# Redesigning a nanobody against a PilZ domain protein

The target is a PilZ domain-containing protein from Novosphingopyxis, and the sequence used here may be just one domain of it.

Target sequence: MEDRETRRAQSADSRFTRREEVRIAAEIREAGGGKTKIDVLDLSVTGFRMHSLAFINPESRVYLTMPGMAPLAAQVAWTKGDYYGCHFDNPLYPAVFDHIVSRFPSLGED

The binder is a 122-residue nanobody, numbered sequentially rather than by an antibody scheme.

Starting nanobody: QVQLVESGGGLVQPGGSLRLSCAASGFTISRYAMGWYRQAPGKQRELVARFLIGLSAYYADSVKGRFTISGDNAKNTVYLQMNSLKPEDTAVYYCNANRLVGFDPPELLEYWGQGTQVTVSS

The site spans target strands carrying Asp39, Arg49, His51, Trp78, Lys80 and Tyr83, along with loop residues such as Arg19, Glu21, Arg23 and Leu107. All structures and outcomes here come from modelling and remain untested by experiment.

Each design applies swaps to the parent sequence, the best so far, and is compared with it.

## Asn98→Leu + Leu100→Tyr

Together, Asn98→Leu + Leu100→Tyr are predicted to impair binding severely. In the parent's CDR3, Asn98 hydrogen-bonds to target Tyr83, while Leu100 rests against target Trp78, Lys80 and Tyr83. The variant has no reliable pose, so lost hydrogen bonding and added bulk are both only suspects.

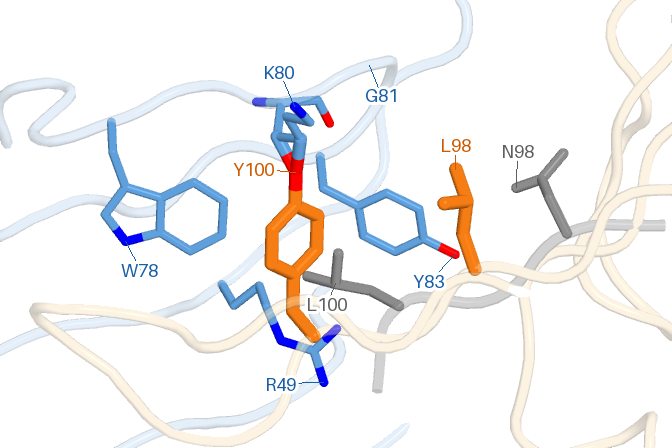
Asn98→Leu + Leu100→Tyr near target Trp78, Lys80 and Tyr83, with old side chains gray, new ones orange and target residues blue. The close-ups each come from a single predicted structure, whose polar contacts are dashed; the text counts only contacts that most of the models share.

## Ala33→Val + Arg99→Glu

Ala33→Val + Arg99→Glu scores below the parent and cannot be placed with confidence. Ala33 in CDR1 originally touches target His51, and Arg99 in CDR3 forms a salt bridge with target Glu21. Reversing that charge plausibly causes repulsion, though the swaps are not separated.

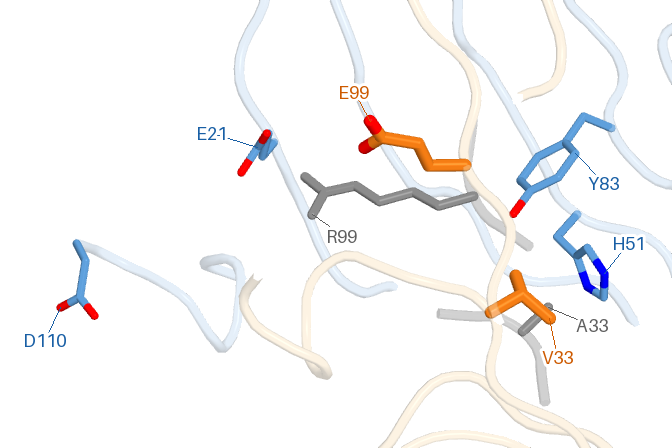
Ala33→Val + Arg99→Glu with target Glu21, His51 and Tyr83.

## Leu100→Asp + Phe103→Gln

With Leu100→Asp + Phe103→Gln, the modelled interface deteriorates sharply, leaving no dependable pose. The parent's Phe103 lies against target Arg19 and Arg49. Both swaps replace hydrophobic side chains with polar ones, which may cost CDR3 its packing.

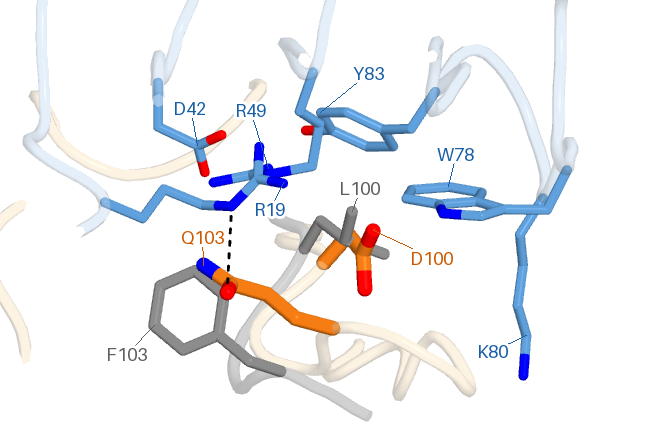
Leu100→Asp + Phe103→Gln with target Arg19, Arg49, Trp78 and Tyr83.

## Asn98→Gly

Asn98→Gly is predicted to diminish binding, and its pose is uncertain. Glycine removes the side chain that meets target Tyr83 and makes the backbone more flexible, either of which could loosen the loop.

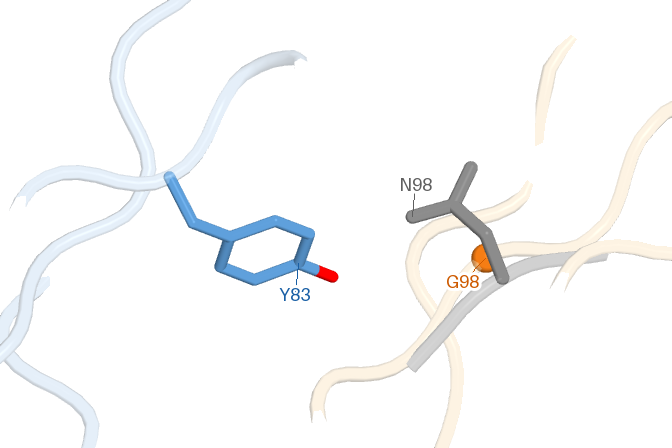
Asn98→Gly beside target Tyr83.

## Leu100→Glu

Leu100→Glu scores far below the parent, with no trustworthy pose. Although target Lys80 is close by, leucine also contacts the rings of target Trp78 and Tyr83, where shielding a carboxylate from water is probably costly.

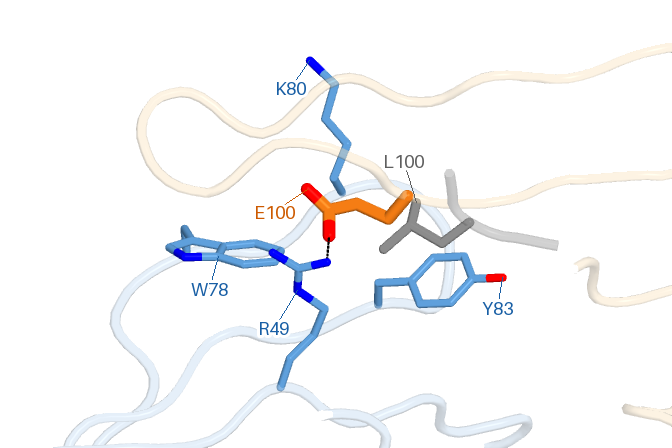
Leu100→Glu among target Trp78, Lys80 and Tyr83.

## Leu100→Val

Leu100→Val is predicted to improve binding and becomes the parent. Valine keeps target Trp78 and Tyr83 but lets go of Lys80, which binder Pro106 now touches. Some contacts elsewhere disappear, so the gain may reflect the easier fit of a compact hydrophobic group.

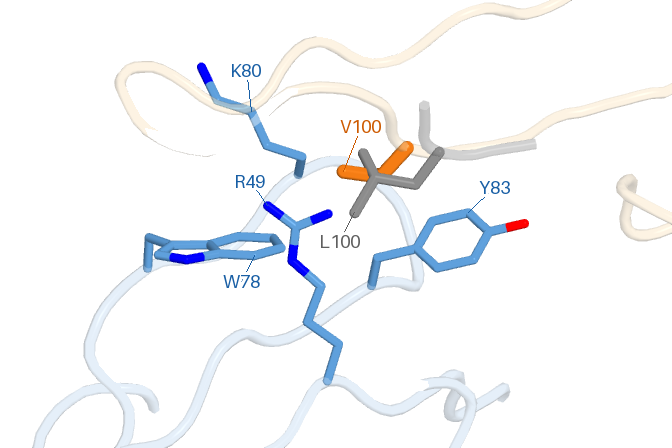
Leu100→Val among target Trp78, Lys80 and Tyr83.

## Asn98→Thr + Phe103→Glu

The modelled interface improves with Asn98→Thr + Phe103→Glu, and both are kept. Threonine preserves the hydrogen bonding and packing with target Tyr83. Glu103 only grazes target Arg19 and Arg49, but its neighbour Asp104 gains salt bridges to both. Those pairings may explain the gain, though neither swap can claim it alone.

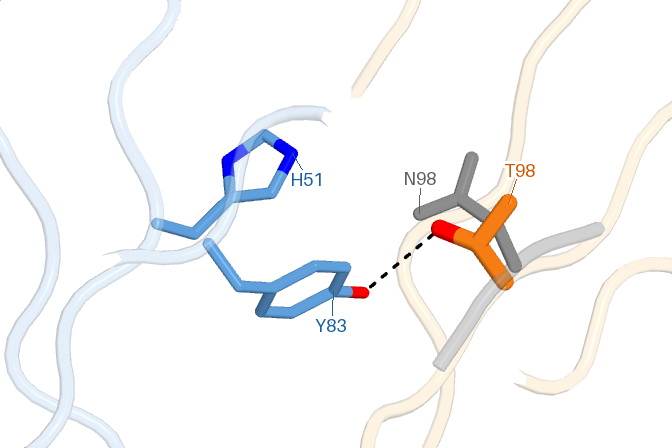
Asn98→Thr with target His51 and Tyr83.

## Thr98→Glu + Val100→Leu

Thr98→Glu + Val100→Leu is predicted to bind much worse. Leucine reaches target Trp78, which valine has lost in the current parent, but Glu98 hardly meets target Tyr83 and makes no hydrogen bond to it. Losing that anchor likely matters, although leucine also undoes an earlier gain.

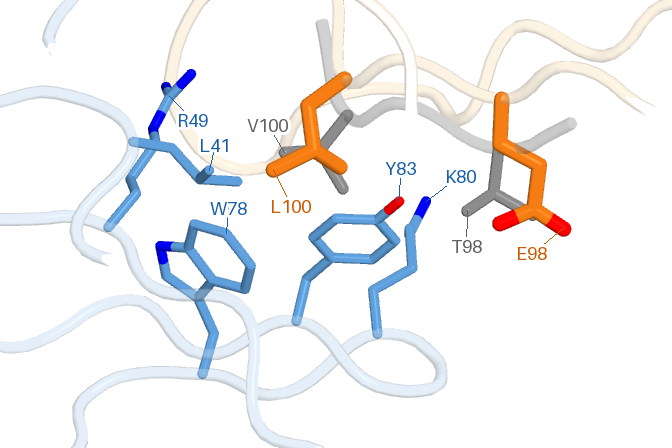
Thr98→Glu + Val100→Leu with target Trp78, Lys80 and Tyr83.

## Arg50→Tyr + Asp104→Tyr

Arg50→Tyr + Asp104→Tyr scores far below the parent and yields no convincing pose. Arg50 in CDR2 normally pairs with target Asp82, while Asp104 pairs with target Arg19 and Arg49 and hydrogen-bonds to Trp78. Neutral tyrosines cannot reproduce those salt bridges.

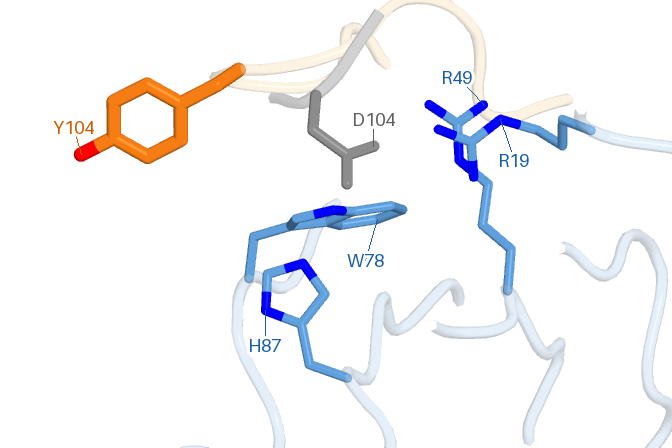
Asp104→Tyr, laid onto the parent's pose, with target Arg19, Arg49 and Trp78.

## Asp104→Ile

By itself, Asp104→Ile is predicted to impair binding. Isoleucine finds no lasting partner, giving up aspartate's links to target Arg19, Arg49 and Trp78. Binder Glu103 picks up a salt bridge to Arg49, apparently too little to compensate.

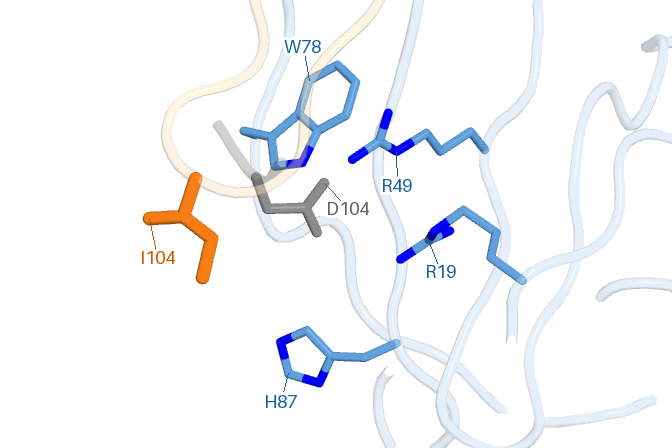
Asp104→Ile near target Arg19, Arg49 and Trp78.

## Gly102→Tyr + Asp104→Thr

For Gly102→Tyr + Asp104→Thr, the modelled interface deteriorates. Tyr102 retains glycine's backbone hydrogen bond to target Arg49, but Thr104 makes no consistent contact. Polarity without charge seems insufficient at 104, though the tyrosine may contribute to the decline.

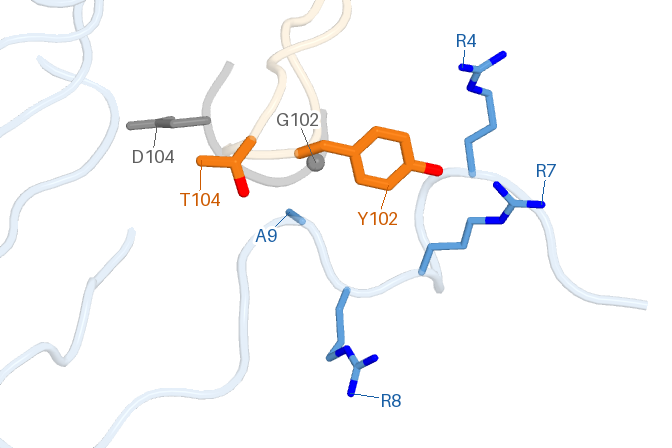
Gly102→Tyr + Asp104→Thr, with the old binder laid onto the new pose, and target Arg4, Arg7, Arg8 and Ala9.

## Arg31→Tyr + Pro106→Asp

Arg31→Tyr + Pro106→Asp is predicted to diminish binding greatly. In CDR1, Tyr31 trades salt bridges with target Glu21 and Glu109 for contact with Leu107. Asp106 bonds to target Arg49 and Trp78, which proline simply leans on, while binder Asp104 loses its salt bridges and hydrogen bond. The two aspartates may compete for partners.

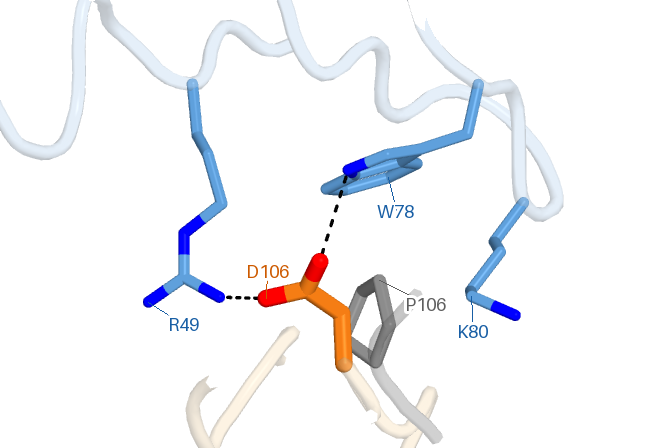
Pro106→Asp with target Arg49, Trp78 and Lys80.

## Arg31→Lys + Ile53→Trp

Arg31→Lys + Ile53→Trp scores above the parent and replaces it. Lysine keeps the salt bridge to target Glu21 but not Glu109. In CDR2, Trp53 loses isoleucine's backbone hydrogen bond to target Arg23 and only brushes Arg23 and Leu107, while binder Leu55 gains target Ala25. These contacts do not clearly explain the improvement.

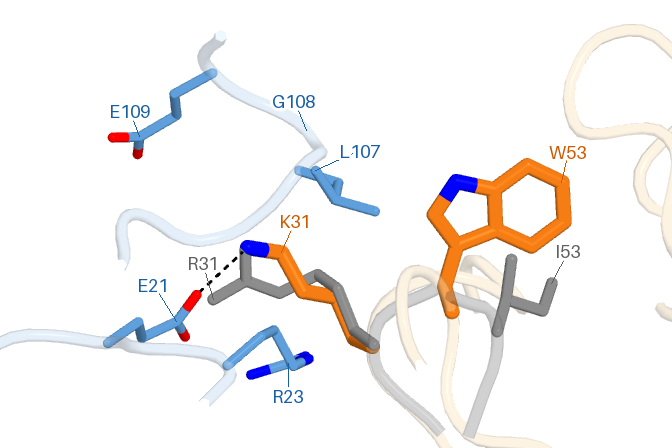
Arg31→Lys + Ile53→Trp with target Glu21, Arg23, Leu107 and Glu109.

## Gly102→Ser + Glu103→Asp

Gly102→Ser + Glu103→Asp is predicted to bind worse. Ser102 loses the backbone hydrogen bond to target Arg49. Asp103 engages target Arg19 and Trp78, but binder Asp104 surrenders its bonds to both and to Arg49, suggesting a less favorable loop arrangement.

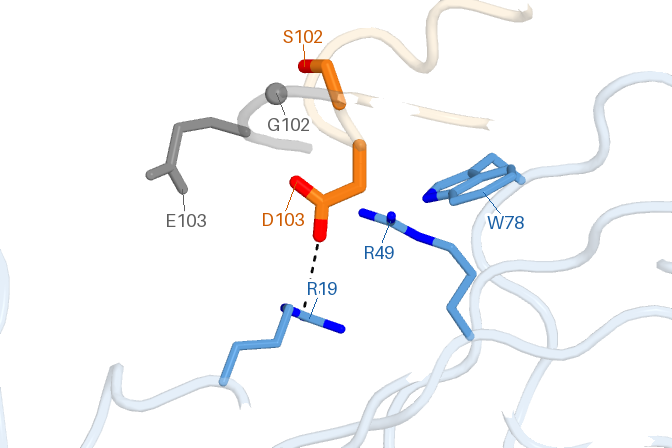
Gly102→Ser + Glu103→Asp, with the old binder laid onto the new pose, near target Arg19, Arg49 and Trp78.

## Tyr58→His + Pro106→Asn

Tyr58→His + Pro106→Asn scores below the parent. His58 in CDR2 still touches target Leu53, as tyrosine does. Asn106 keeps target Trp78 and Lys80 but loses Arg49, and binder Asp104's salt bridges vanish again. Proline's rigidity may help position that aspartate.

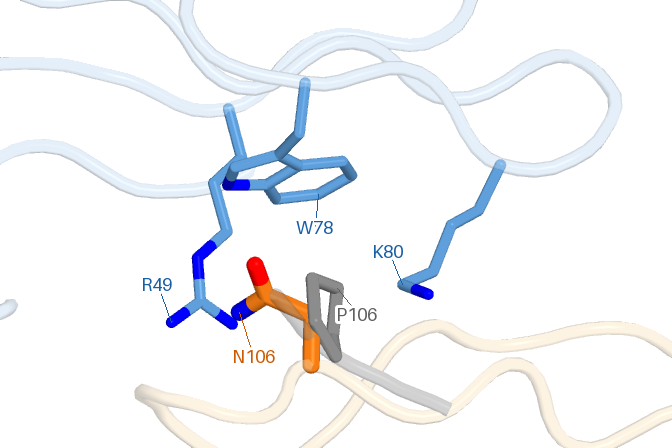
Pro106→Asn with target Arg49, Trp78 and Lys80.

## Lys31→Asn + Pro106→Trp

Lys31→Asn + Pro106→Trp is predicted to impair binding heavily, and no pose is credible. Asparagine lacks the charge to pair with target Glu21, while tryptophan may be too large for proline's place against target Arg49, Trp78 and Lys80.

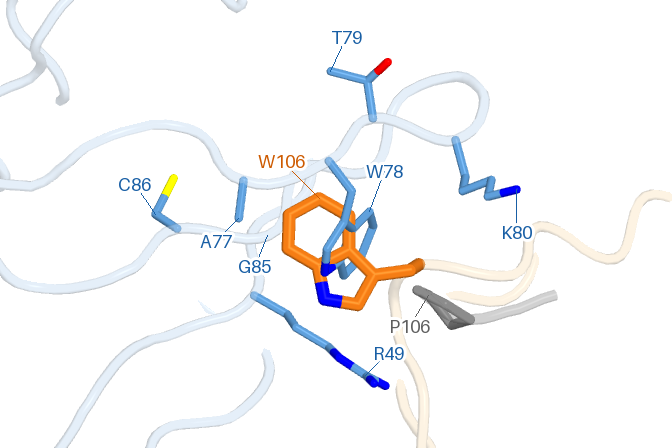
Pro106→Trp, laid onto the parent's pose, with target Arg49, Trp78 and Lys80.

## Ala33→Val + Leu52→Ile

Ala33→Val + Leu52→Ile is predicted to boost binding, and the pair carries forward. Val33 settles against target His51 and Tyr83, which alanine scarcely reaches. Ile52 in CDR2 keeps target Asp39 and Leu41 but releases His51, so the pair may share this surface better. Valine's fit here suggests that Arg99→Glu drove the earlier loss.

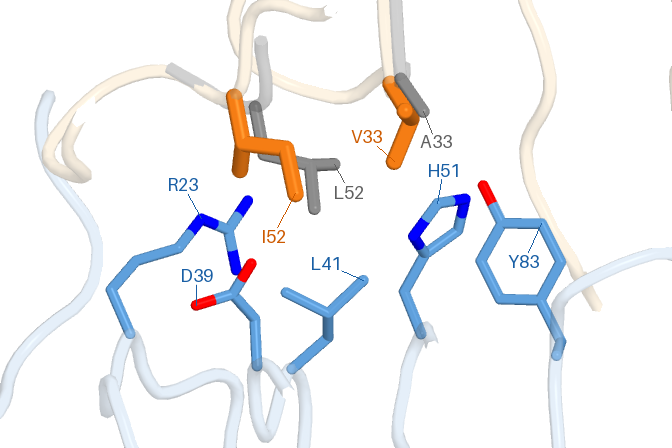
Ala33→Val + Leu52→Ile with target Asp39, Leu41, His51 and Tyr83.

## Thr98→Val

With Thr98→Val, the modelled interface deteriorates. Valine has nearly threonine's shape and still touches target Tyr83, but both side-chain and backbone hydrogen bonding disappear. This points to the hydroxyl as an important part of the anchor.

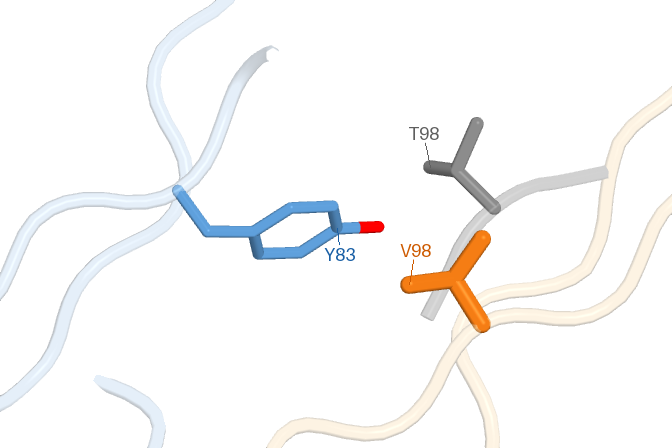
Thr98→Val beside target Tyr83.

## The best design

The best design carries Arg31→Lys + Ala33→Val + Leu52→Ile + Ile53→Trp + Asn98→Thr + Leu100→Val + Phe103→Glu. It is predicted to bind far better than the starting nanobody, with a confidently modelled interface.

Final nanobody: QVQLVESGGGLVQPGGSLRLSCAASGFTISKYVMGWYRQAPGKQRELVARFIWGLSAYYADSVKGRFTISGDNAKNTVYLQMNSLKPEDTAVYYCNATRVVGEDPPELLEYWGQGTQVTVSS

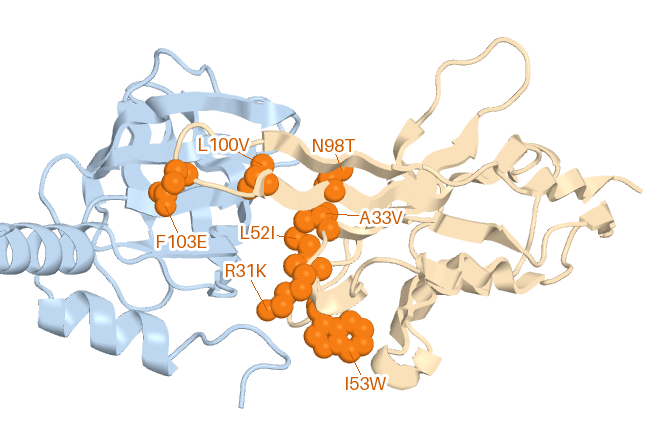
The whole final complex, with the target pale blue, the binder pale orange and side chains that differ from the start as orange spheres.

## What this target wants from a binder

The predictions favor a CDR3 anchored on target Tyr83 by a small hydrogen-bonding side chain at 98, such as threonine, and a compact hydrophobe at 100. They also favor Asp104 facing target Arg19, Arg49 and Trp78, apparently supported by Gly102 and Pro106.

Positive side chains at binder positions 31 and 99 complement target Glu21, and Arg50 pairs with target Asp39 in the final model. Hydrophobic residues complete the interface: Val33 against target His51 and Tyr83, Ile52 against Asp39 and Leu41, Trp53 against Leu107, and Leu55 along Arg23 to Ala25. Several arrive in pairs of swaps, so their individual value is uncertain.

The modelling argues against acids at 98 through 100, removing the polar group at 98, neutralizing 31 or 104, and replacing Pro106, although some of this rests on paired swaps. Above all, it favors preserving Asp104's salt bridges, since every design that trades them for new ones nearby scores below its parent.